# Fitting an antibody to a DUF427 domain-containing protein

How does an antibody grip a surface where proline, methionine and aromatic rings lie among aspartates and other polar groups? It has to cover the oily parts while giving any buried polar group a partner to replace water. That is the problem posed by this site on a DUF427 domain-containing protein.

The target sequence is: MATKAIWNGATIAATDVYEVVEGNVYFPPTAIDMQYFKPSNTHTTCGWKGVASYYTIEVDGKVNKDAAWFYPTPKPAAANVKDYVAFWKGVKVEKGPAQAK

The starting antibody variable domains are: VH: QVQLVQSGAEVKKPGASVKVSCKASGYTFTSDSITWVRQAPGQGLEWMGWINLNSGSPNYAQRLQGRVTMTTDTSTSTAYMELRSLRSDDTAVYYCARRGFIFRESSLRLGRPWGQGTLVTVSS VL: DIQMTQSPSSLSASVGDRVTITCRASQSVVIYLNWYQQKPGKAPKLLISAGTYLQSGVPSRFSGSGSGTDFTLTISSLQPDDFATYYCQQNYNGKWTFGQGTKLEIK

The two are predicted to dock like this:
């Protein structure tokens, strides 16, 4: 079963392959259903990951501003999550079964 | 296996309307969308818009606003695209395609199926 | 709307050649650019999503690169089956815009 991100009744991302950094699940960009994502001008800076960019999520007319973030140009220590998308602000992340031992 | 099967070719006169159907099989519609794309003979691809299959909410390309209507019938898993006030430059192959994931194995299911295309010829 | 400009419009190449096709967006699409292959009489086939991610069943000689406004499709060693028209397509913000296409002819 895939790891999923769910908001307002929609699965907005689903993947079998992901990274975990500081407790946040990072979804590869191919796992994102872009129909639900809108650009945002919000940026924040993490000292070791670099500058985060944001998406706003919209499902069936309901808007969750800046509810997803990603690092398009991460610093070297965060290269493993380049362009991967993580979620907050009430987006439910349901992890699938553990990876095979 | 998910398939999109479109209605057959049509010949129309200028000023008429055409309604193309796109029937999905191999899954039940969920919060997914069908997009419509057309291609005039010898030309590139033109996005027309999409419709959410569950809510019935459409989004149309600006150039077609006012002339296009997209609808869905969830009981038959069928999407429809109607283009009105046809002109000769509306002659094209019209495609439907899935916009979103197949649930459960989205990263392992690689492809978003396209319909086979529907030729619409508008001749004066 | 985001406009997509492909270059070149057409090219001829021999089996074994390295082929490069470029796509420029009028504004940043981050990485959300797809590449399609279309053969005569057929629907387009998705080759690469999100700029670089090869679809299952697509030969490894195909690759994508770029981000922001400038994207490249590369075929590392052209094969006879690669004769087709190629389209880029942005999927940023949920609207689709296609490039005008690149027709690849094999000498």
């Amino acid at each position: 079963m895939a790891t999923k991100a769910i908001w307002n009744g929609a699965t907005i991302a689903a993947t079998d392959v992901y990274e975990v950094v500081e407790g946040n699940v990072y979804f590869p960009p191919t796992a994102i259903d872009m129909q639900y994502f809108k650009p945002s001008n919000t940026h924040t800076t993490c000292g070791w990951k670099g500058v985060a960019s944001y998406y706003t999520i919209e499902v069936d007319g309901k808007v969750n501003k800046d509810a997803a973030w990603f690092y398009p140009t991460p610093k070297p220590a965060a290269a493993n999550v380049k362009d991967y998308v993580a979620f907050w602000k009430g987006v439910k992340v349901e992890k699938g079964p553990a990876q095979a031992k | 296996q998910v398939q999109l099967v479109q209605s057959g070719a049509e010949v129309k006169k200028p000023g008429a309307s055409v309604k193309v159907s796109c029937k999905a099989s191999g899954y039940t519609f969920t919060s997914d969308s069908i997009t419509w794309v057309r291609q005039a003979p010898g030309q590139g691809l033109e996005w027309m818009g999409w419709i959410n299959l569950n809510s019935g909410s459409p989004n149309y390309a600006q150039r077609l606003q006012g002339r296009v209507t997209m609808t869905t019938d969830t009981s038959t898993s069928t999407a429809y695209m109607e283009l009105r006030s046809l002109r000769s430059d509306d002659t094209a192959v019209y495609y439907c395609a899935r916009r979103g994931f197949i649930f459960r194995e989205s990263s392992l299911r690689l492809g978003r199926p396209w319909g086979q295309g529907t030729l619409v010829t508008v001749s004066s | 709307d985001i406009q997509m400009t492909q270059s070149p419009s057409s090219l001829s190449a021999s089996v074994g050649d390295r082929v490069t096709i470029t796509c420029r967006a009028s504004q940043s699409v981050v990485i959300y650019l797809n590449w399609y292959q279309q053969k005569p009489g057929k629907a387009p086939k998705l080759l690469i999503s999100a700029g670089t991610y090869l679809q299952s069943g697509v030969p490894s000689r195909f690759s994508g690169s770029g981000s922001g406004t400038d994207f490249t499709l590369t075929i590392s060693s052209l094969q006879p089956d690669d004769f087709a028209t190629y389209y880029c397509q942005q999927n940023y913000n949920g609207k689709w815009t296609f490039g005008q296409g690149t027709k690849l002819e094999i000498k």

Every structure and binding effect here is a computed prediction, presumably a sensible guess, and none has been measured. Residues are numbered sequentially along each chain. Each step mutates the working design, meaning the best one so far.

## 1. Light-chain position 32

Light-chain Y32 rests against target P29, M34 and Y55, and hydrogen-bonds to that tyrosine. What does Y to L at position 32 do?

The variant ranks far worse and has no reliable placement on the target. Leucine keeps some hydrophobic bulk, so the site probably needs something more specific to tyrosine, such as a hydroxyl held out on a ring.

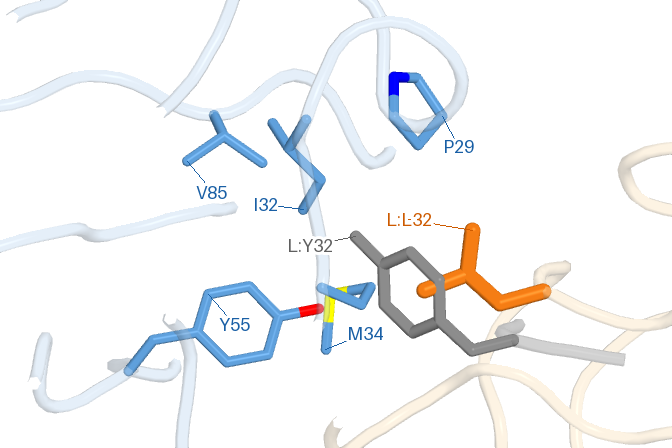
Light-chain Y to L at position 32, with the old side chain gray, the new one orange, and target P29, M34 and Y55 among the blue residues. Dashes in these pictures mark polar contacts in a single prediction; the discussion ignores those that don't recur across predictions.

## 2. Light-chain position 92

Light-chain Y92 lies against target P39. How does Y to T at position 92 fare?

Predicted affinity holds about level, and the working design keeps tyrosine. Threonine touches target M34 instead, while light-chain N93 and G94 gain backbone-to-backbone hydrogen bonds with target F37 and Q35. These may compensate for the missing ring.

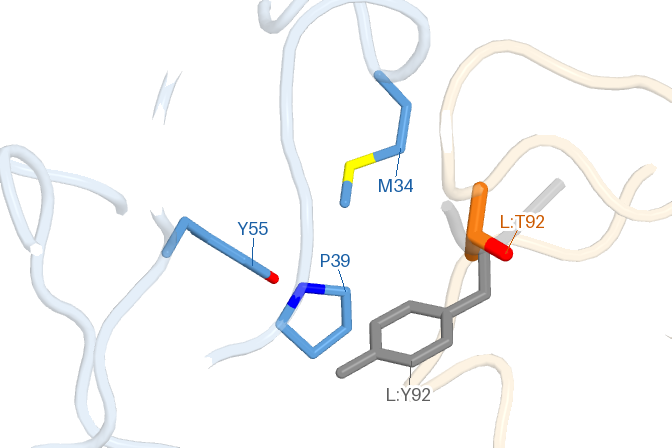
Light-chain Y to T at position 92, beside target M34, P39 and Y55.

## 3. Light-chain position 92

What if the same light-chain contact with target P39 gets a larger ring, through Y to W at position 92?

This design ranks worse, and its binding arrangement becomes uncertain. Since the smaller threonine is tolerated, tryptophan may be too bulky here.

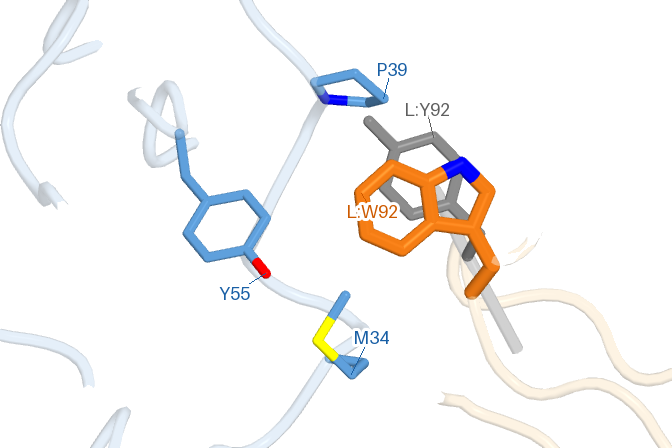
Light-chain Y to W at position 92, with target M34, P39 and Y55.

## 4. Light-chain position 31

Light-chain I31 touches target P29 and D83. What follows from removing one carbon, with I to V at position 31?

Predicted affinity rises, and the mutation enters the working design. Valine keeps both partners, light-chain A50 now meets target T30, and light-chain Y92 reaches target Y55. Meanwhile light-chain Y32 loses its packing and hydrogen bond with target Y55, and heavy-chain F101 leaves target I32. The shorter branch may let neighbouring loops settle differently.

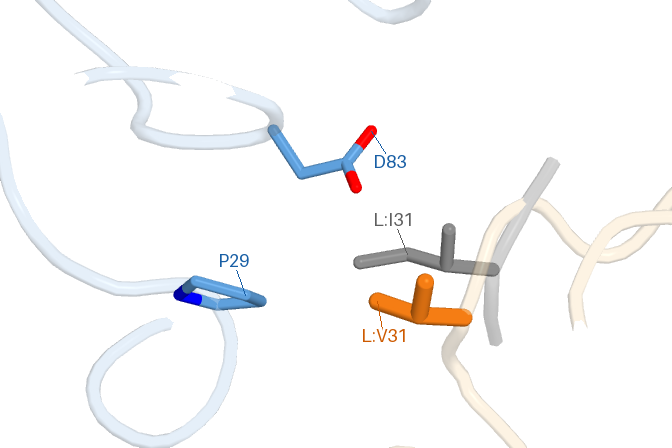
Light-chain I to V at position 31, next to target P29 and D83.

## 5. Heavy-chain positions 99 and 103, light-chain position 92

Heavy-chain R99 forms a salt bridge with target D33, heavy-chain F103 covers target A2, A14 and T15, and light-chain Y92 contacts target M34, P39 and Y55. What comes of combining heavy-chain R to Y at position 99 and F to M at position 103 with light-chain Y to L at position 92?

The modelled interface deteriorates sharply, leaving no dependable arrangement. Losing the charge pair is a plausible cause, but the three mutations cannot be judged separately.

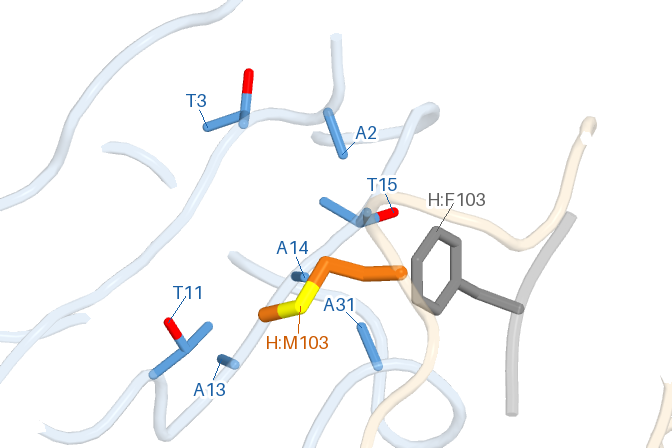
Heavy-chain F to M at position 103, overlaid on the earlier pose near target A2, A14 and T15.

## 6. Heavy-chain positions 31 and 103, light-chain position 91

Heavy-chain S31 grazes target T11, heavy-chain F103 covers target A2, A14 and T15, and light-chain N91 just reaches target M34. How does the design respond to heavy-chain S to D at position 31 and F to D at position 103, plus light-chain N to Y at position 91?

It ranks about the same, so none is kept. Heavy-chain D31 hydrogen-bonds to target T11 and light-chain Y91 leans on target M34, but heavy-chain D103 finds no lasting partner. Gains and losses may be cancelling.

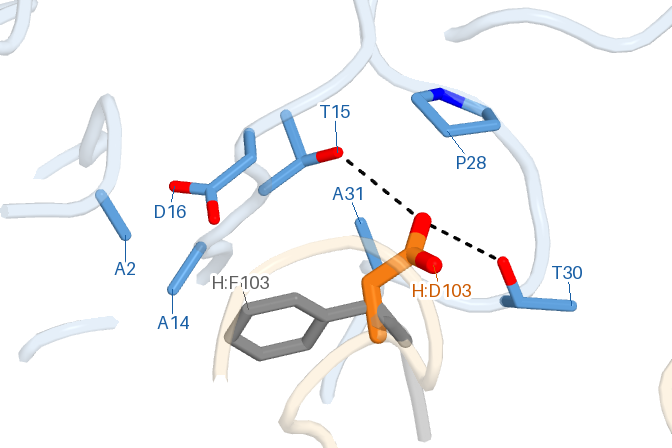
Heavy-chain F to D at position 103, near target A2, A14, T15 and D16.

## 7. Light-chain position 32

Light-chain Y32 now sits against target P29 and M34. What happens with a branched hydrocarbon, through Y to I at position 32?

Predicted affinity falls steeply, and no convincing complex emerges. As with leucine, hydrophobicity alone appears insufficient.

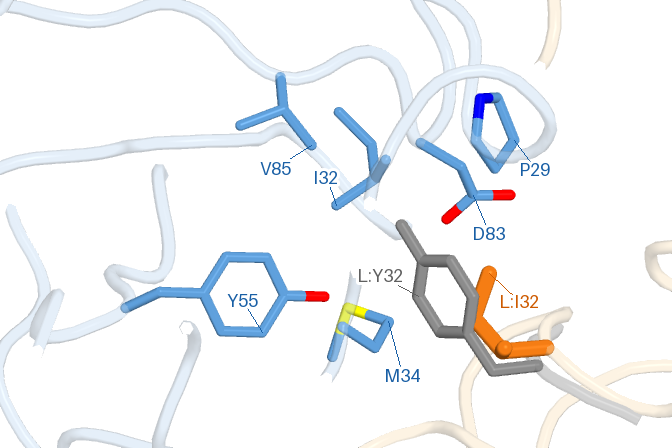
Light-chain Y to I at position 32, overlaid on the earlier pose beside target P29, M34 and Y55.

## 8. Light-chain position 32

Light-chain Y to F at position 32 keeps the ring that meets target P29 and M34 and removes the hydroxyl. How does that compare?

It ranks far worse, again without a trustworthy pose. This points to the hydroxyl, perhaps through the bond to target Y55 seen at the start. The working design does not show that bond, however, so the explanation is tentative.

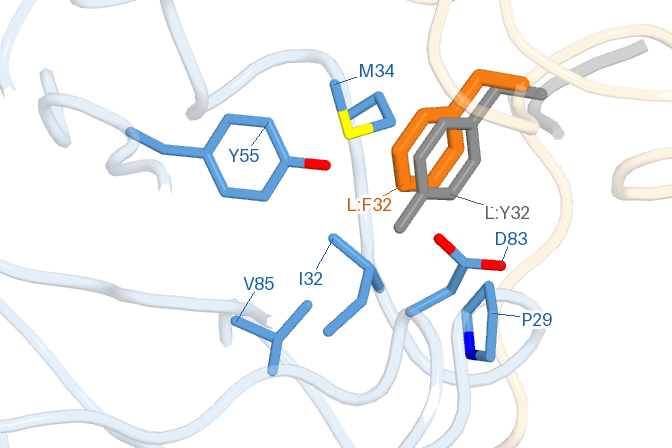
Light-chain Y to F at position 32, among target P29, M34, Y55 and D83.

## 9. Heavy-chain position 50

Heavy-chain W50 presses against target Q35. What is the effect of W to L at position 50?

The ranking hardly moves, and tryptophan stays. Leucine only brushes target Q35, suggesting that this particular packing contributes little.

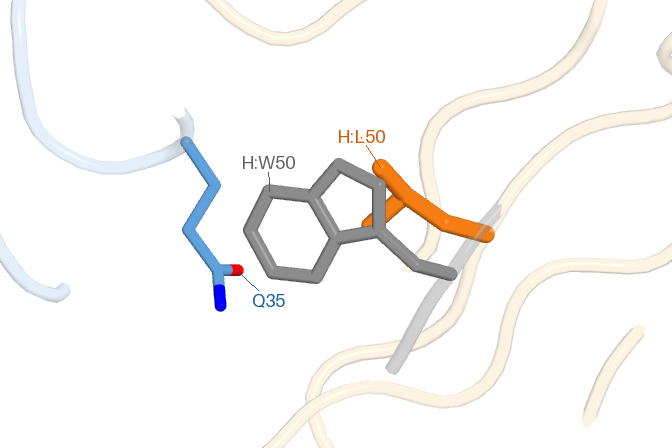
Heavy-chain W to L at position 50, beside target Q35.

## 10. Heavy-chain position 103

Heavy-chain F103 lies over target A2, A14 and T15. What does F to D at position 103 do on its own?

The modelled interface deteriorates. Aspartate scarcely reaches the two target alanines, although light-chain Y53 gains contact with target P29. A carboxylate is costly to strip of water and probably suits this methyl-rich patch poorly. By inference, one or both companion mutations offset this loss in step 6.

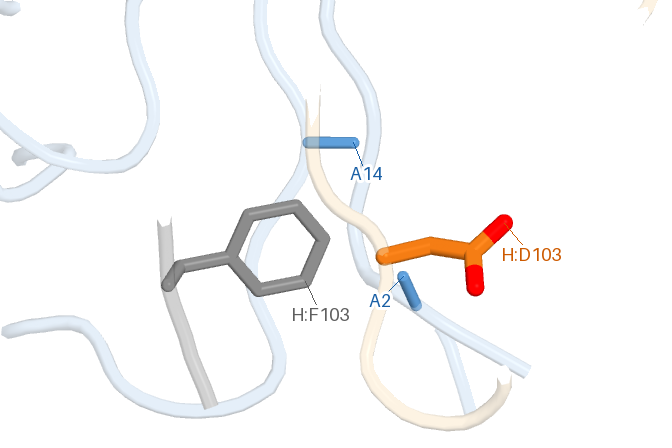
Heavy-chain F to D at position 103 near target A2 and A14, with the old binder overlaid on the new pose.

## 11. Heavy-chain positions 55 and 99, light-chain position 30

Heavy-chain S55 hydrogen-bonds to target D60, heavy-chain R99 pairs with target D33, and light-chain V30 touches target F70. What about heavy-chain S to W at position 55 and R to F at position 99, together with light-chain V to F at position 30?

Predicted affinity falls a long way, and the antibody has no clear placement. Lost polar bonds or crowding could be responsible. Step 5 also removes heavy-chain R99, which is suggestive, but neither step isolates it.

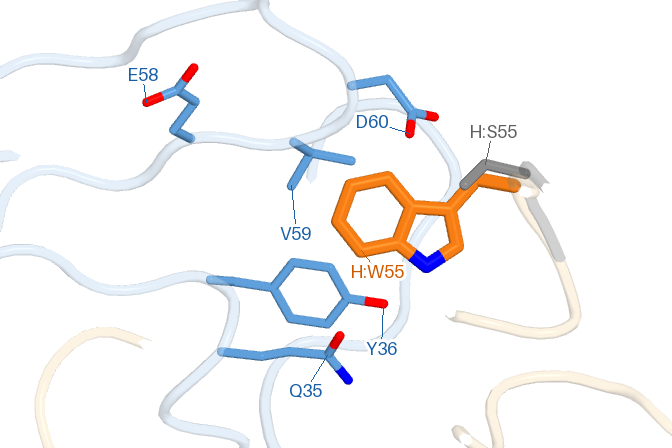
Heavy-chain S to W at position 55, overlaid on the earlier pose near target Q35, Y36 and D60.

## 12. Light-chain position 94

Light-chain G94 makes faint contact with target M34 and Q35. What happens when G to T at position 94 adds a side chain?

The result ranks far worse, even though threonine packs against target Q35. The contacts do not explain this. Glycine permits backbone angles that other residues resist, and the loop may depend on them.

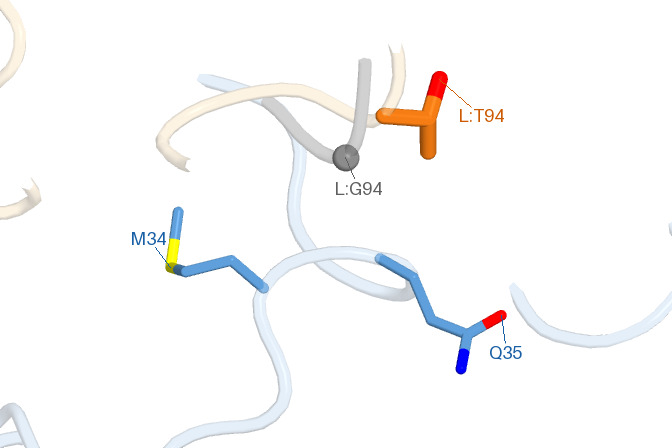
Light-chain G to T at position 94, beside target M34 and Q35.

## 13. Light-chain position 94

How does a flexible, unbranched side chain fare where that glycine skims target M34 and Q35, with light-chain G to M at position 94?

The modelled interface deteriorates severely, and methionine holds no consistent target contact. Similar losses from such different side chains suggest a need for glycine's small size or backbone freedom.

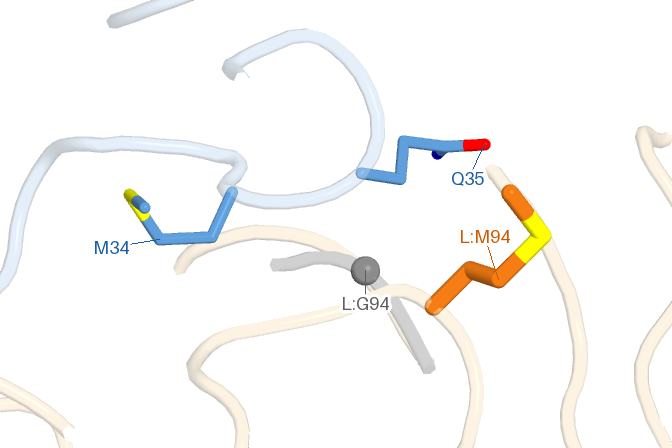
Light-chain G to M at position 94, with target M34 and Q35.

## 14. Heavy-chain position 57, light-chain positions 52 and 95

Heavy-chain S57 grazes target D60, while light-chain T52 and K95 have no regular target partners. What results from heavy-chain S to R at position 57, with light-chain T to K at position 52 and K to S at position 95?

The variant ranks better, and all three join the working design. Arginine lies against target D60, both light-chain positions remain unengaged, and heavy-chain N52 loses a hydrogen bond to target Y36. Positive charge near the aspartate may help, but no single mutation can take the credit.

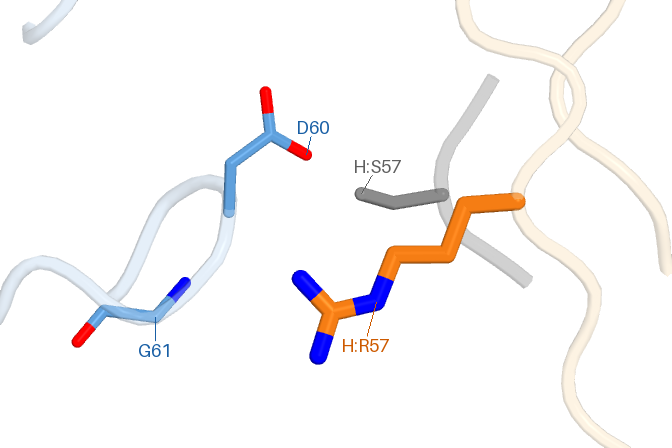
Heavy-chain S to R at position 57, near target D60 and G61.

## 15. Heavy-chain position 31

Heavy-chain S31 now touches target Y36 and makes a backbone hydrogen bond with target Q35. What does S to D at position 31 do alone?

Predicted affinity is essentially unchanged, so serine remains. Aspartate bonds to target T11 instead, heavy-chain F103 also reaches that threonine, and light-chain Y92 leaves target P39. This looks like an even trade.

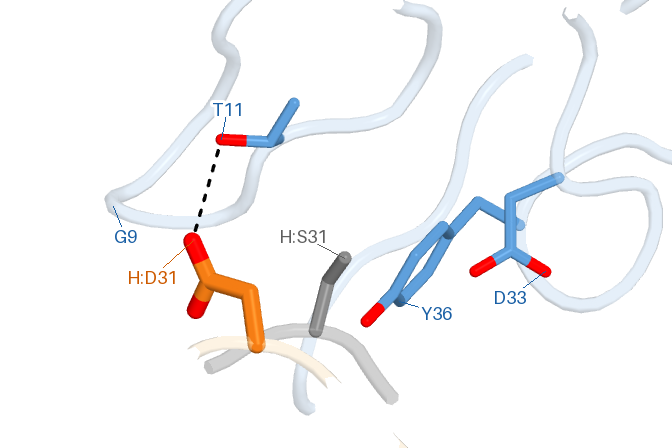
Heavy-chain S to D at position 31, with target T11, D33 and Y36.

## 16. Light-chain position 91

Light-chain N91 lightly touches target M34. How does N to W at position 91 turn out?

It ranks worse. Tryptophan does pack against the methionine, but the antibody shifts. Heavy-chain F103 and L108 gain target T11 and T30 respectively, target D83 passes from light-chain V31 to V30, and light-chain A50 loses target P29. The double ring may fit only by displacing its surroundings.

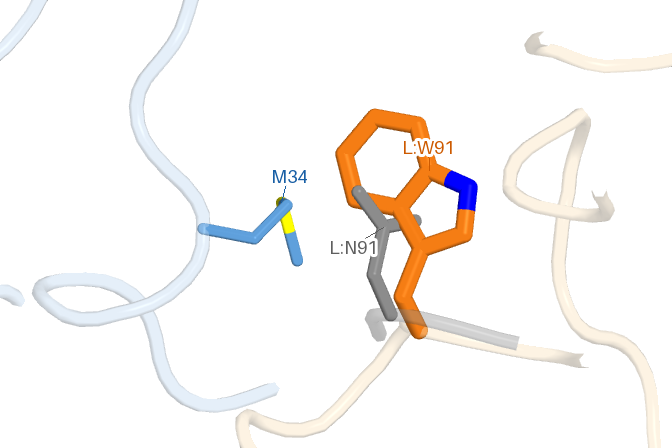
Light-chain N to W at position 91, beside target M34.

## 17. Heavy-chain position 104

Heavy-chain R104 has no persistent contact with the target. What follows from R to N at position 104?

Predicted affinity falls. Asparagine merely brushes target K4, which does not account for the loss. Loop shape or longer-range electrostatics may be involved.

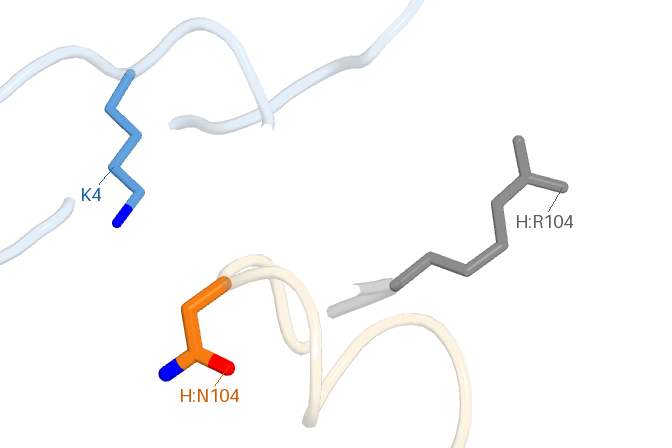
Heavy-chain R to N at position 104 near target K4, with the old binder overlaid on the new pose.

## 18. Light-chain position 91

Light-chain N91 still sits at the edge of target M34. What does N to Y at position 91 do by itself?

The modelled interface improves, and the mutation is kept. Tyrosine rests on the methionine, a commonly favourable pairing of ring and sulfur-bearing side chain. Its single ring seems to supply packing without the displacement seen with tryptophan.

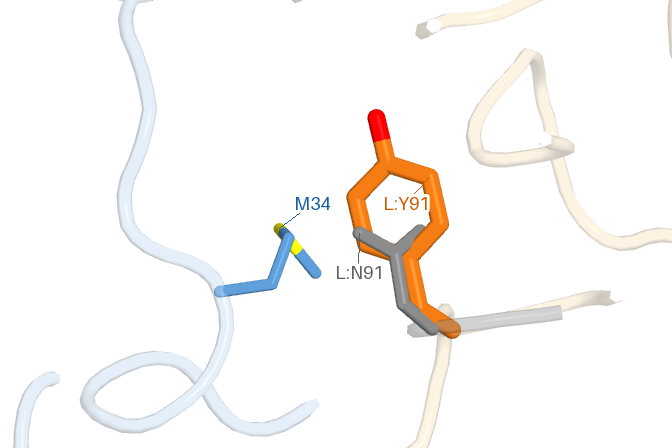
Light-chain N to Y at position 91, next to target M34.

## What the predictions favor

The design from step 18 is the best overall, ranking far better than the start with a confidently predicted interface. It carries heavy-chain S to R at position 57, and light-chain I to V at position 31, T to K at position 52, N to Y at position 91 and K to S at position 95.

Its sequence is: VH: QVQLVQSGAEVKKPGASVKVSCKASGYTFTSDSITWVRQAPGQGLEWMGWINLNSGRPNYAQRLQGRVTMTTDTSTSTAYMELRSLRSDDTAVYYCARRGFIFRESSLRLGRPWGQGTLVTVSS VL: DIQMTQSPSSLSASVGDRVTITCRASQSVVVYLNWYQQKPGKAPKLLISAGKYLQSGVPSRFSGSGSGTDFTLTISSLQPDDFATYYCQQYYNGSWTFGQGTKLEIK

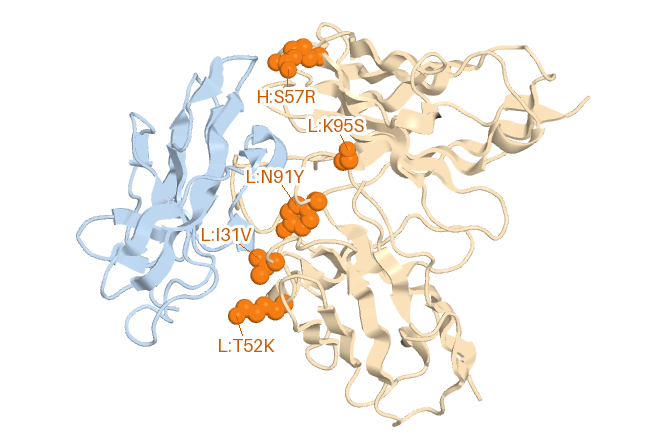
The whole final complex, with the target pale blue, the binder pale orange and side chains that differ from the start as orange spheres.

The predictions favor a closely fitted light-chain surface over target P29 and M34. Light-chain position 32 calls for tyrosine, which in the final model touches both and hydrogen-bonds to target Y55. Valine is preferred at light-chain position 31, against target P29 and D83, and tyrosine at light-chain position 91, against target M34. Around them, light-chain V30 meets target F70 and D83, light-chain Y92 meets target P39, and light-chain S49, A50 and Y53 gather at target T30.

Heavy-chain S33 and N54 supply hydrogen bonds to target Q35 and D60, though neither is tested by mutation. Hydrophobic heavy-chain F103 suits the patch at target A14. Arginine is favored at heavy-chain position 104 and, on the weaker evidence of combined mutations, at heavy-chain positions 57 and 99.

The predictions argue against removing the hydroxyl of light-chain Y32, giving light-chain G94 a side chain, putting a negative charge at heavy-chain position 103, or enlarging light-chain position 91 or 92 to tryptophan.